Improving a minibinder against a Piscirickettsiaceae antioxidant-family protein

The target is an alkyl hydroperoxide reductase/thiol-specific antioxidant/Mal allergen protein from Piscirickettsiaceae, or possibly one domain of it: MKLFLKQSRNWMLAGLLAISGQALAEPMDVEFVDMEGNTVMLSDFRGQWVVVNLWATWCPPCIKEMPDLTLFHEQHKDSKAIVLGVNYENIPIEKINTFTEELMITFPIVRFKEIDLNANQTPFGPLRGLPSTYMVAPSGQIVAGRAGLVDAELLENFIAEFERRNP

The starting design is an 88-residue minibinder: MTEKEKEYVKKIDELIEKVKKKSEGYDTKYVINFLRGLADNNLKDILKNPGFESVSEFVDSQREGLDVDEEELEFLKKELEEIYKILQ

Structure prediction before any mutation:
């Protein structure tokens, strides 16, 4: 028997499929606070993909991926998708603002309204390290998650494949 | 801030200056940002995140974003292990 070509590679999904959304789960909502103190709800973004990226200033791989996340956000923000950068540390907001300005980050930066940084649990599931990225569909369902680096091509390919399978 | 935390921050600041001086001014941005993040947080709290059993393991996990060679990585591990003792 010869091995035929596998059906399309899903390893970015397959590596995290065990933790990815319960396809039967309700769309979720999460409360954030932005860098100006305003409430931001995950449900505010229904109708768009939300690329939720958990990061911290002490996390060099997080910083390395930010140029690509910024490009992705700028290319899609008026249409199908945004990036939401969730700062996962407890330092003064002024230091976060200085950091993101120096890096020319243009996507929204928020923090969880309520979080125990020591519990290693988030509304998106257990934290396995930073960076962590979760794909939230326009419906509000979490449909994928990944610990480690992402880039714009990975995100675009995931969205395109998901939409092809779920018209 | 406790006296231990003040000494920790001071030692990180000294390490930042040491890194700047050893560099020819060439592209130490990722290392400097990393060290600033450690000063603003502290290693004791960071190591509570899953997957880090030691300072060396933590520094190894950050290597891809640091843009350093093996000698520089070992230098950072050694320096940060000593600084971490302040928080113990």
């Amino acid at each position: 028997m010869k091995l035929f070509l596998k059906q399309s590679r899903n390893w970015m999904l397959a590596g995290l499929l065990a933790i990815s959304g319960q396809a039967l789960a309700e769309p979720m909502d999460v409360e954030f606070v932005d860098m100006e103190g305003n409430t931001v709800m995950l449900s505010d973004f229904r109708g768009q993909w939300v690329v939720v990226n958990l990061w911290a200033t002490w996390c060099p791989p997080c910083i390395k991926e930010m140029p690509d996340l910024t490009l992705f956000h700028e290319q899609h923000k008026d249409s199908k998708a945004i990036v939401l950068g969730v700062n996962y540390e407890n330092i003064p907001i002024e230091k976060i603002n200085t950091f993101t300005e120096e890096l020319m980050i243009t996507f929204p930066i928020v923090r969880f309204k309520e979080i125990d940084l020591n519990a290693n649990q988030t509304p998106f599931g257990p934290l396995r390290g930073l960076p962590s990225t979760y794909m939230v569909a326009p419906s509000g369902q979490i449909v994928a998650g990944r610990a480690g680096l992402v880039d714009a091509e990975l995100l675009e390919n995931f969205i395109a494949e998901f939409e092809r399978r779920n018209p | 801030m406790t006296e231990k935390e003040k000494e920790y921050v001071k030692k990180i600041d000294e390490l930042i200056e040491k890194v700047k001086k050893k560099s020819e001014g060439y592209d130490t941005k990722y290392v400097i940002n990393f060290l600033r993040g450690l000063a603003d947080n502290n290693l004791k709290d960071i190591l509570k995140n899953p997957g880090f059993e030691s300072v060396s393991e933590f520094v190894d996990s950050q290597r891809e974003g640091l843009d350093v060679d093996e000698e520089e990585l070992e230098f950072l591990k050694k320096e940060l292990e000593e600084i971490y003792k302040i928080l113990q």

The site includes the target's stretch from T57 to K64, with a tryptophan at W58 and prolines at P60 and P61. Around it lie the target's loop from Y88 to I91, helical residues K95, F99, E102 and L103, and further loop residues including L117, N118, N120 and L130. The binder approaches with helices 2, 3 and 4. All structures and binding outcomes here are computed predictions, and none comes from an experiment. Each candidate is built from and compared with the parent, meaning the best design so far.

We begin with F34M in binder helix 2, where the phenylalanine rests on the target's P60. Predicted binding is essentially unchanged, so the starting design remains the parent. Methionine keeps the P60 contact, while small contacts are gained and lost elsewhere. A flexible nonpolar chain apparently covers the proline about as well as an aromatic ring does.

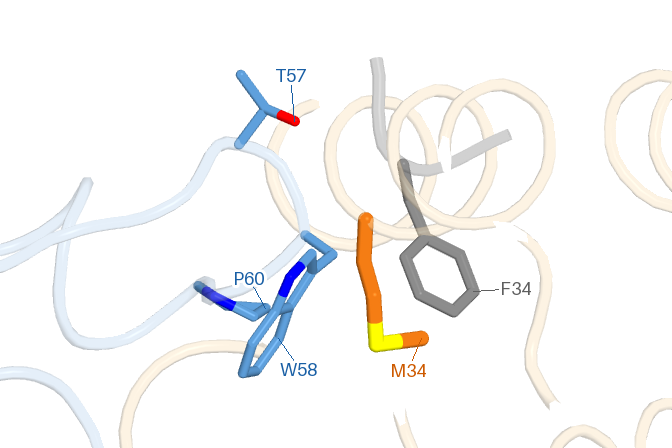
F34M beside target T57, W58 and P60, with the old side chain in gray, the new one in orange and target residues in blue. Only one of the repeated predictions is pictured each time, with dashes for its possible hydrogen bonds; a bond that most other predictions lack is treated as absent in the text.

The next candidate is I46V/P50T, both in helix 3. The binder's I46 lies against target W58, and its P50 against target N120 and R128. Predicted binding is stronger, and this becomes the parent. V46 stays on W58, and T50 now touches that tryptophan in place of the proline's former partners. The binder's Q62 also reaches W58, and its N49 meets target L117. Fuller enclosure of the large indole ring may explain the gain, though neither substitution can be credited separately.

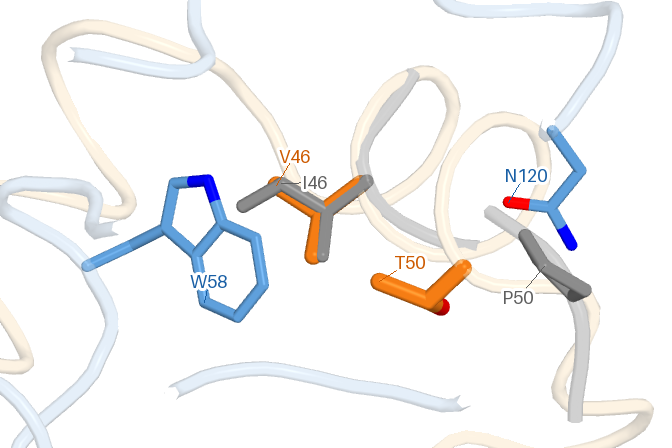
P50T and I46V with target W58 and N120, the old binder overlaid on the new pose.

N33Y changes a helix 2 asparagine that only grazes target T57 and I63. The result is stronger predicted binding, and Y33 is carried forward. The tyrosine lies across the target's I63, F99 and L103, and binder N41 picks up a hydrogen bond to target T57. The likely reason for the gain is that a broad ring covers a hydrophobic patch that the short, polar asparagine leaves mostly open.

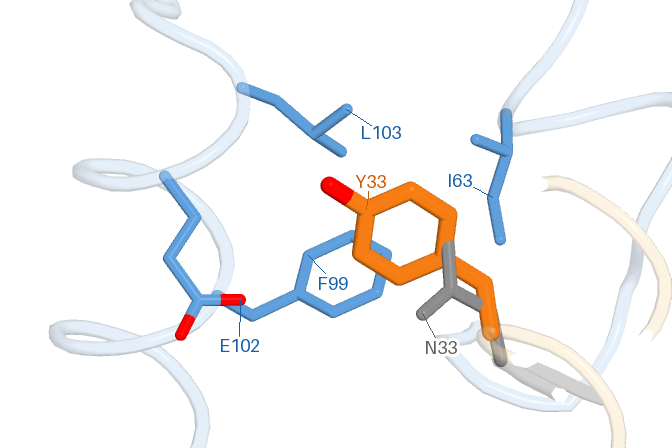
N33Y with target I63, F99, E102 and L103.

In helix 4, Q62R replaces a glutamine that contacts target P60. Predicted binding holds level, and the parent stays. Arginine keeps that contact and adds a hydrogen bond to the backbone of target L130, but binder Y33 leaves target I63 and binder N41 loses its bond to target T57. These changes may cancel, and an exposed hydrogen bond often adds little because it displaces one to water.

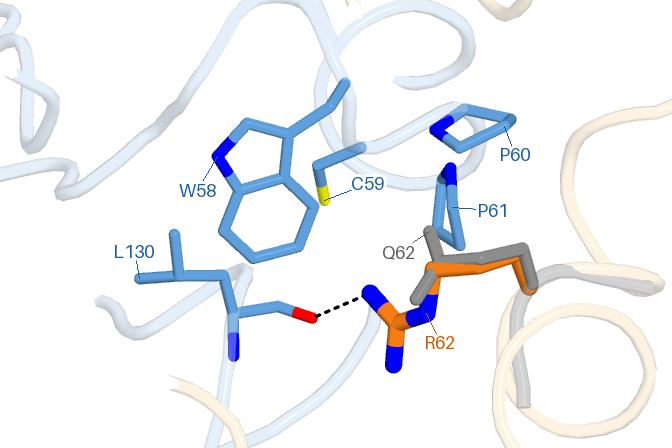
Q62R with target W58, C59, P60, P61 and L130.

Now consider N41W/V46W/T50L/E57L. The binder's N41, in a loop, hydrogen-bonds to target T57 and E89. It also touches target W58, as do binder V46 and T50, while binder E57 has no consistent partner. Predicted binding is much weaker, and the candidate is dropped. It has no reliable bound structure from which to read contacts. Two new tryptophans could crowd the space around W58, and the hydrogen bonds of the asparagine side chain are removed, but the cause cannot be isolated.

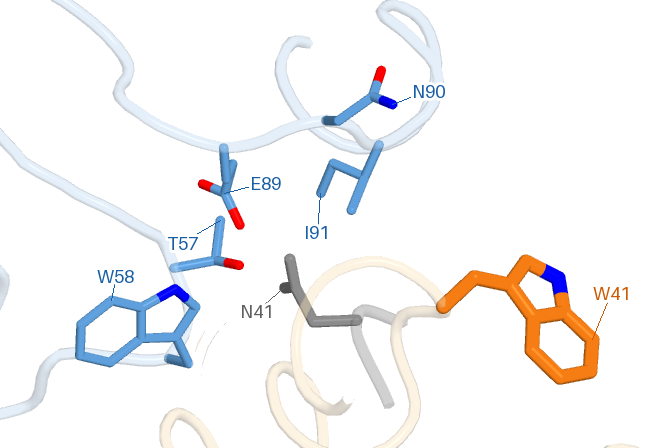
N41W with target T57, W58, E89, N90 and I91, the candidate overlaid on the parent's pose.

F34P/E57Q alters the binder phenylalanine on target P60 and the helix 4 glutamate that makes no lasting contact. There is no appreciable change in predicted binding, so neither is kept. P34 touches target W58, P60 and I63, and Q57 remains unengaged. Among other shifts, binder L38 settles on W58, and the salt bridge from binder D67 to target K64 disappears. Position 34 seems to accept varied nonpolar shapes, although proline within a helix is generally a risk to folding.

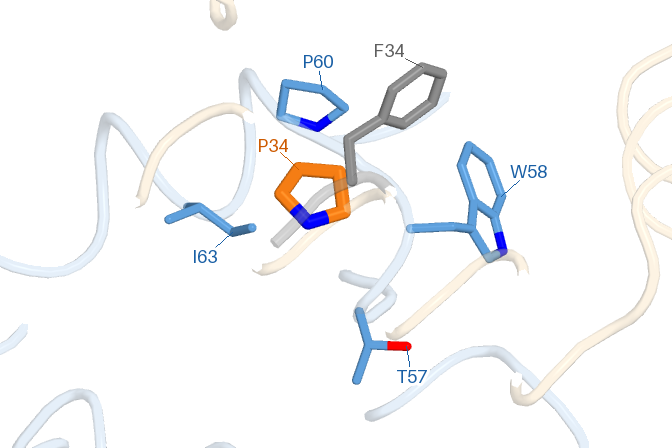
F34P with target T57, W58, P60 and I63.

T50N exchanges the binder threonine on target W58 for another small polar residue. Predicted binding stays about the same, and the parent is retained. Asparagine also rests on W58, while the bond from binder N41 to target T57 is lost. This suggests that the contact does not depend on threonine's branched shape.

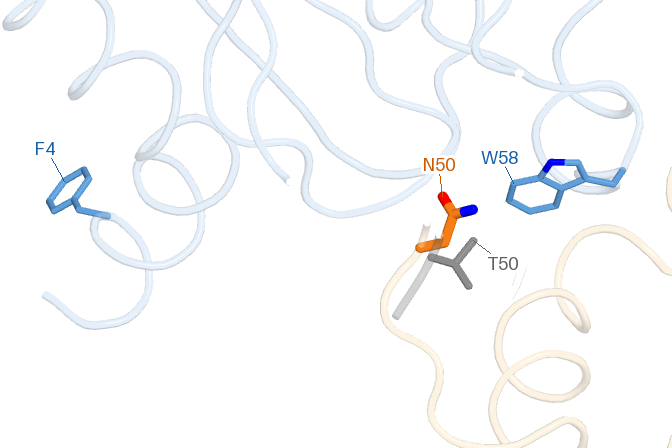
T50N with target F4 and W58.

F34M/D40E/T50F/E64A touches all three interface helices. The binder's F34 sits on target P60 and its T50 on W58. Its D40 contacts target I91 and forms a salt bridge with K95, and its E64 contacts target L149 and makes a backbone hydrogen bond with K64. This candidate matches the parent in predicted binding and is set aside. M34 and E40 preserve the old contacts, and F50 spreads over target W58, Y88, L127, G129 and L130. A64 keeps the backbone bond but gives up L149. Gains and losses may offset each other here, and a wider contact surface evidently does not guarantee a better prediction.

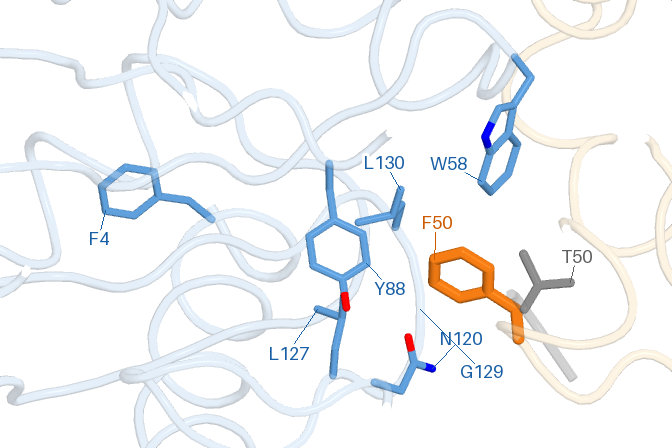
T50F with target F4, W58, Y88, N120, L127, G129 and L130.

In F34Y/N49D/S61T/Q62K, the replaced binder residues F34 and Q62 contact target P60, N49 contacts target L117, and S61 has no regular partner. Predicted binding becomes far weaker, so the parent stands. The modelled complex is too uncertain to interpret. A hydroxyl beside the proline or a negative charge beside the leucine could be costly to bury, but these are only guesses.

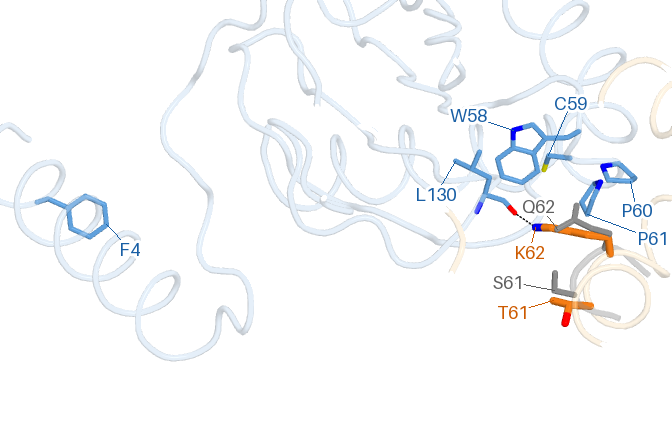
Q62K and S61T with target F4, W58, C59, P60, P61 and L130.

Y30H/L38E/E64R/D67Q follows. The binder's Y30 lies against target I63 and K64, and its L38 brushes W58. Binder E64 meets target K64 and L149, and binder D67 forms the salt bridge to K64. The candidate is rejected with much weaker predicted binding. No dependable pose emerges. Plausibly, the target's lysine disfavors the loss of two nearby acids and the arrival of an arginine, while a glutamate suits the surroundings of W58 poorly.

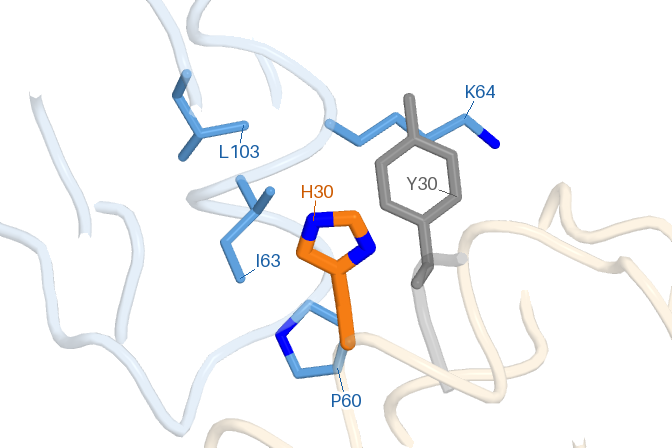
Y30H with target P60, I63, K64 and L103, the candidate overlaid on the parent's pose.

Y30T/L38I/V46A/G51Y revisits binder Y30, on target I63 and K64, and binder L38, at the edge of target W58. It also changes binder V46, which sits on W58, and G51, a loop residue with no steady partner. Predicted binding is far weaker, and nothing is carried forward. T30 and A46 both fall out of steady contact, I38 only skims W58, and the bridge from binder D67 to target K64 breaks. Y51 lies against target N120 and hydrogen-bonds to its backbone, but this apparently cannot repay the lost nonpolar packing.

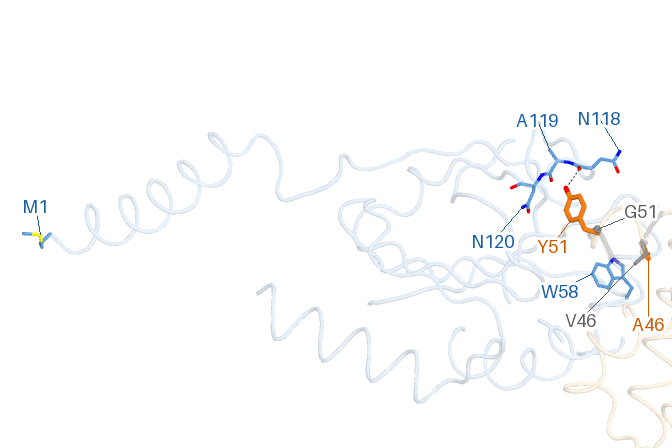
G51Y and V46A with target M1, W58, N118, A119 and N120.

F34M/K44L/N49Q/T50H changes binder F34 on target P60, N49 on target L117 and T50 on target W58, along with K44, which has no stable contact. Predicted binding is stronger, making this the new parent. M34 spans target W58 and P60, and binder L38 moves onto W58. Q49 keeps L117 and reaches target N118 with a hydrogen bond, H50 contacts target W58, Y88 and L130, and L44 stays clear of the target. The longer reach of Q49 and H50 may help. Still, F34M alone and an earlier candidate with a ring at position 50 were both neutral, so the credit belongs to the combination.

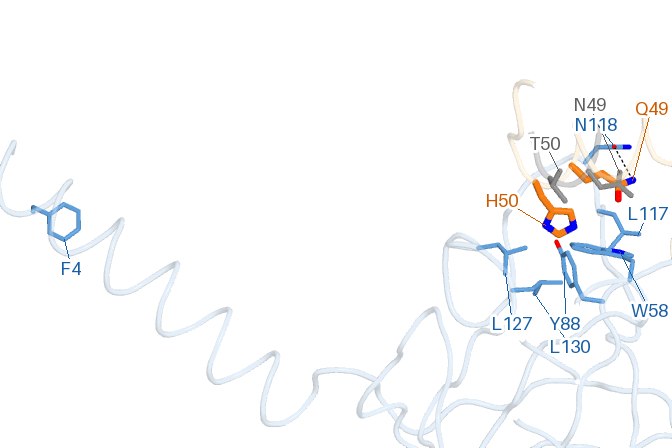
T50H and N49Q with target F4, W58, Y88, L117, N118, L127 and L130.

L38I/V46G changes two binder residues that both now rest on target W58. The outcome is much weaker predicted binding, and both are discarded. I38 makes only glancing contact and G46 has no steady contact. Binder L43 and F52 come onto W58, but Q49 leaves target L117 and H50 leaves target Y88 and L130. Glycine removes a side chain and tends to destabilize helices, so helix 3 may be seated less well, although L38I could also contribute.

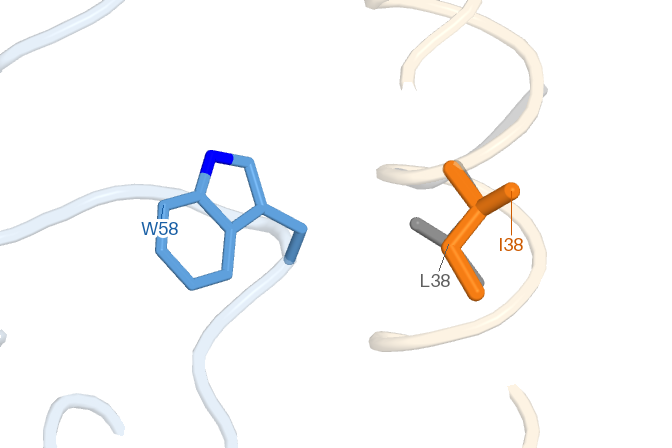
L38I with target W58.

D67N removes the charge from the binder loop residue that pairs with target K64. Predicted binding is about equal to that of the parent, which keeps D67. The asparagine has no lasting contact, suggesting that this salt bridge is worth little. Its loss alone is therefore unlikely to explain the earlier large declines.

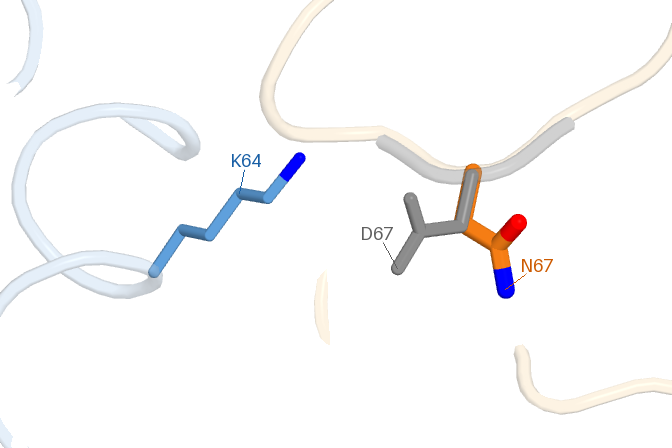
D67N with target K64.

Y33F/V46A trims the binder tyrosine on target I63, F99 and L103 and the binder valine on target W58. Predicted binding turns much weaker, and the parent is kept. F33 retains the whole hydrophobic patch and adds target E102, whereas A46 loses its hold on W58 and binder D40 slips off target I91. V46A is the likelier cause, because every candidate with alanine or glycine here loses the W58 contact and fares poorly. That remains an inference, since each also carries other substitutions.

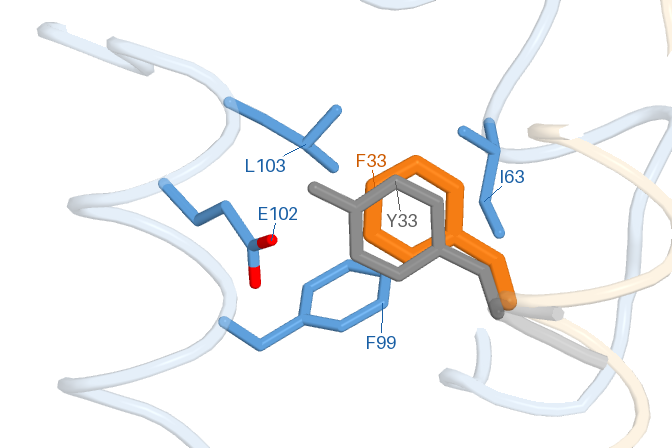
Y33F with target I63, F99, E102 and L103.

D40E lengthens the helix 2 acid that touches target I91 and pairs with target K95. It makes no real difference to predicted binding, and D40 stays. Glutamate reproduces both interactions, probably because the flexible lysine can accommodate either length.

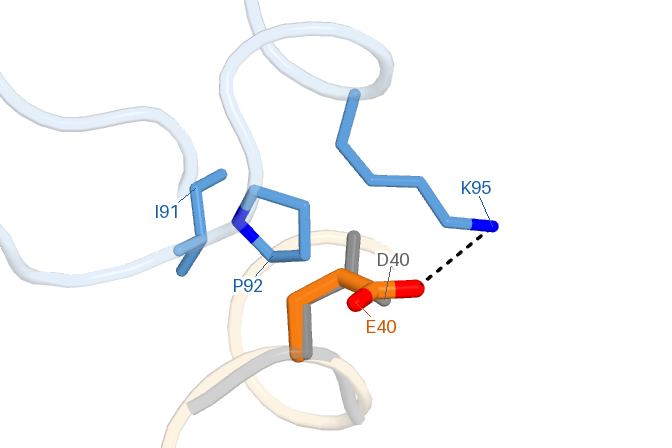
D40E with target I91, P92 and K95.

The best design overall carries N33Y/F34M/K44L/I46V/N49Q/P50H. Its predicted binding is much stronger than that of the starting design, and its interface is modelled with confidence.

Its sequence is: MTEKEKEYVKKIDELIEKVKKKSEGYDTKYVIYMLRGLADNNLLDVLKQHGFESVSEFVDSQREGLDVDEEELEFLKKELEEIYKILQ

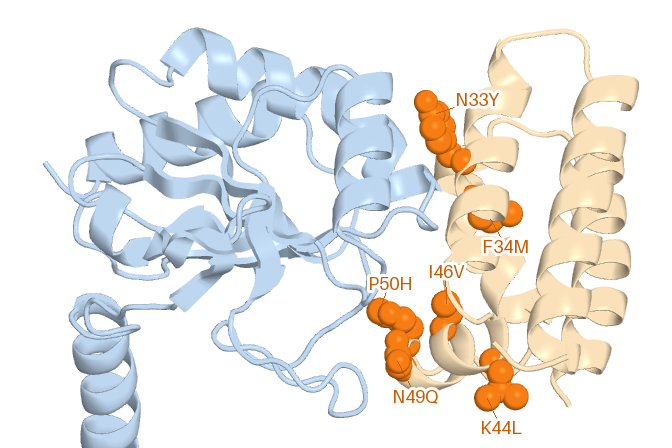
The final complex, with the target in pale blue, the binder in pale orange and side chains that differ from the start as orange spheres.

For this target, the predictions favor a binder that surrounds W58, here with M34, L38, N41, V46, H50, F58 and Q62. Binder position 46 appears to need a medium-sized branched hydrophobe, valine or isoleucine. Position 50 accepts several shapes, with histidine extending to target Y88 and L130 while neighboring Q49 bonds to target N118. The best-isolated gain comes from an aromatic ring at binder position 33, covering target I63, F99 and L103. Binder Y30 adds cover on I63, and a nonpolar residue at position 34 joins binder Q62 and L66 over target P60.

Polar contacts complete the interface: binder N41 bonds to target E89, binder R36 pairs with target E102, and either acid at binder position 40 pairs with target K95. The charge at binder position 67 looks dispensable. The predictions argue most consistently against shrinking position 46 to alanine or glycine. More tentatively, since the evidence comes from combined substitutions, they disfavor crowding target W58 with tryptophans, replacing binder Y30 or L38, and shifting the binder toward positive charge near target K64.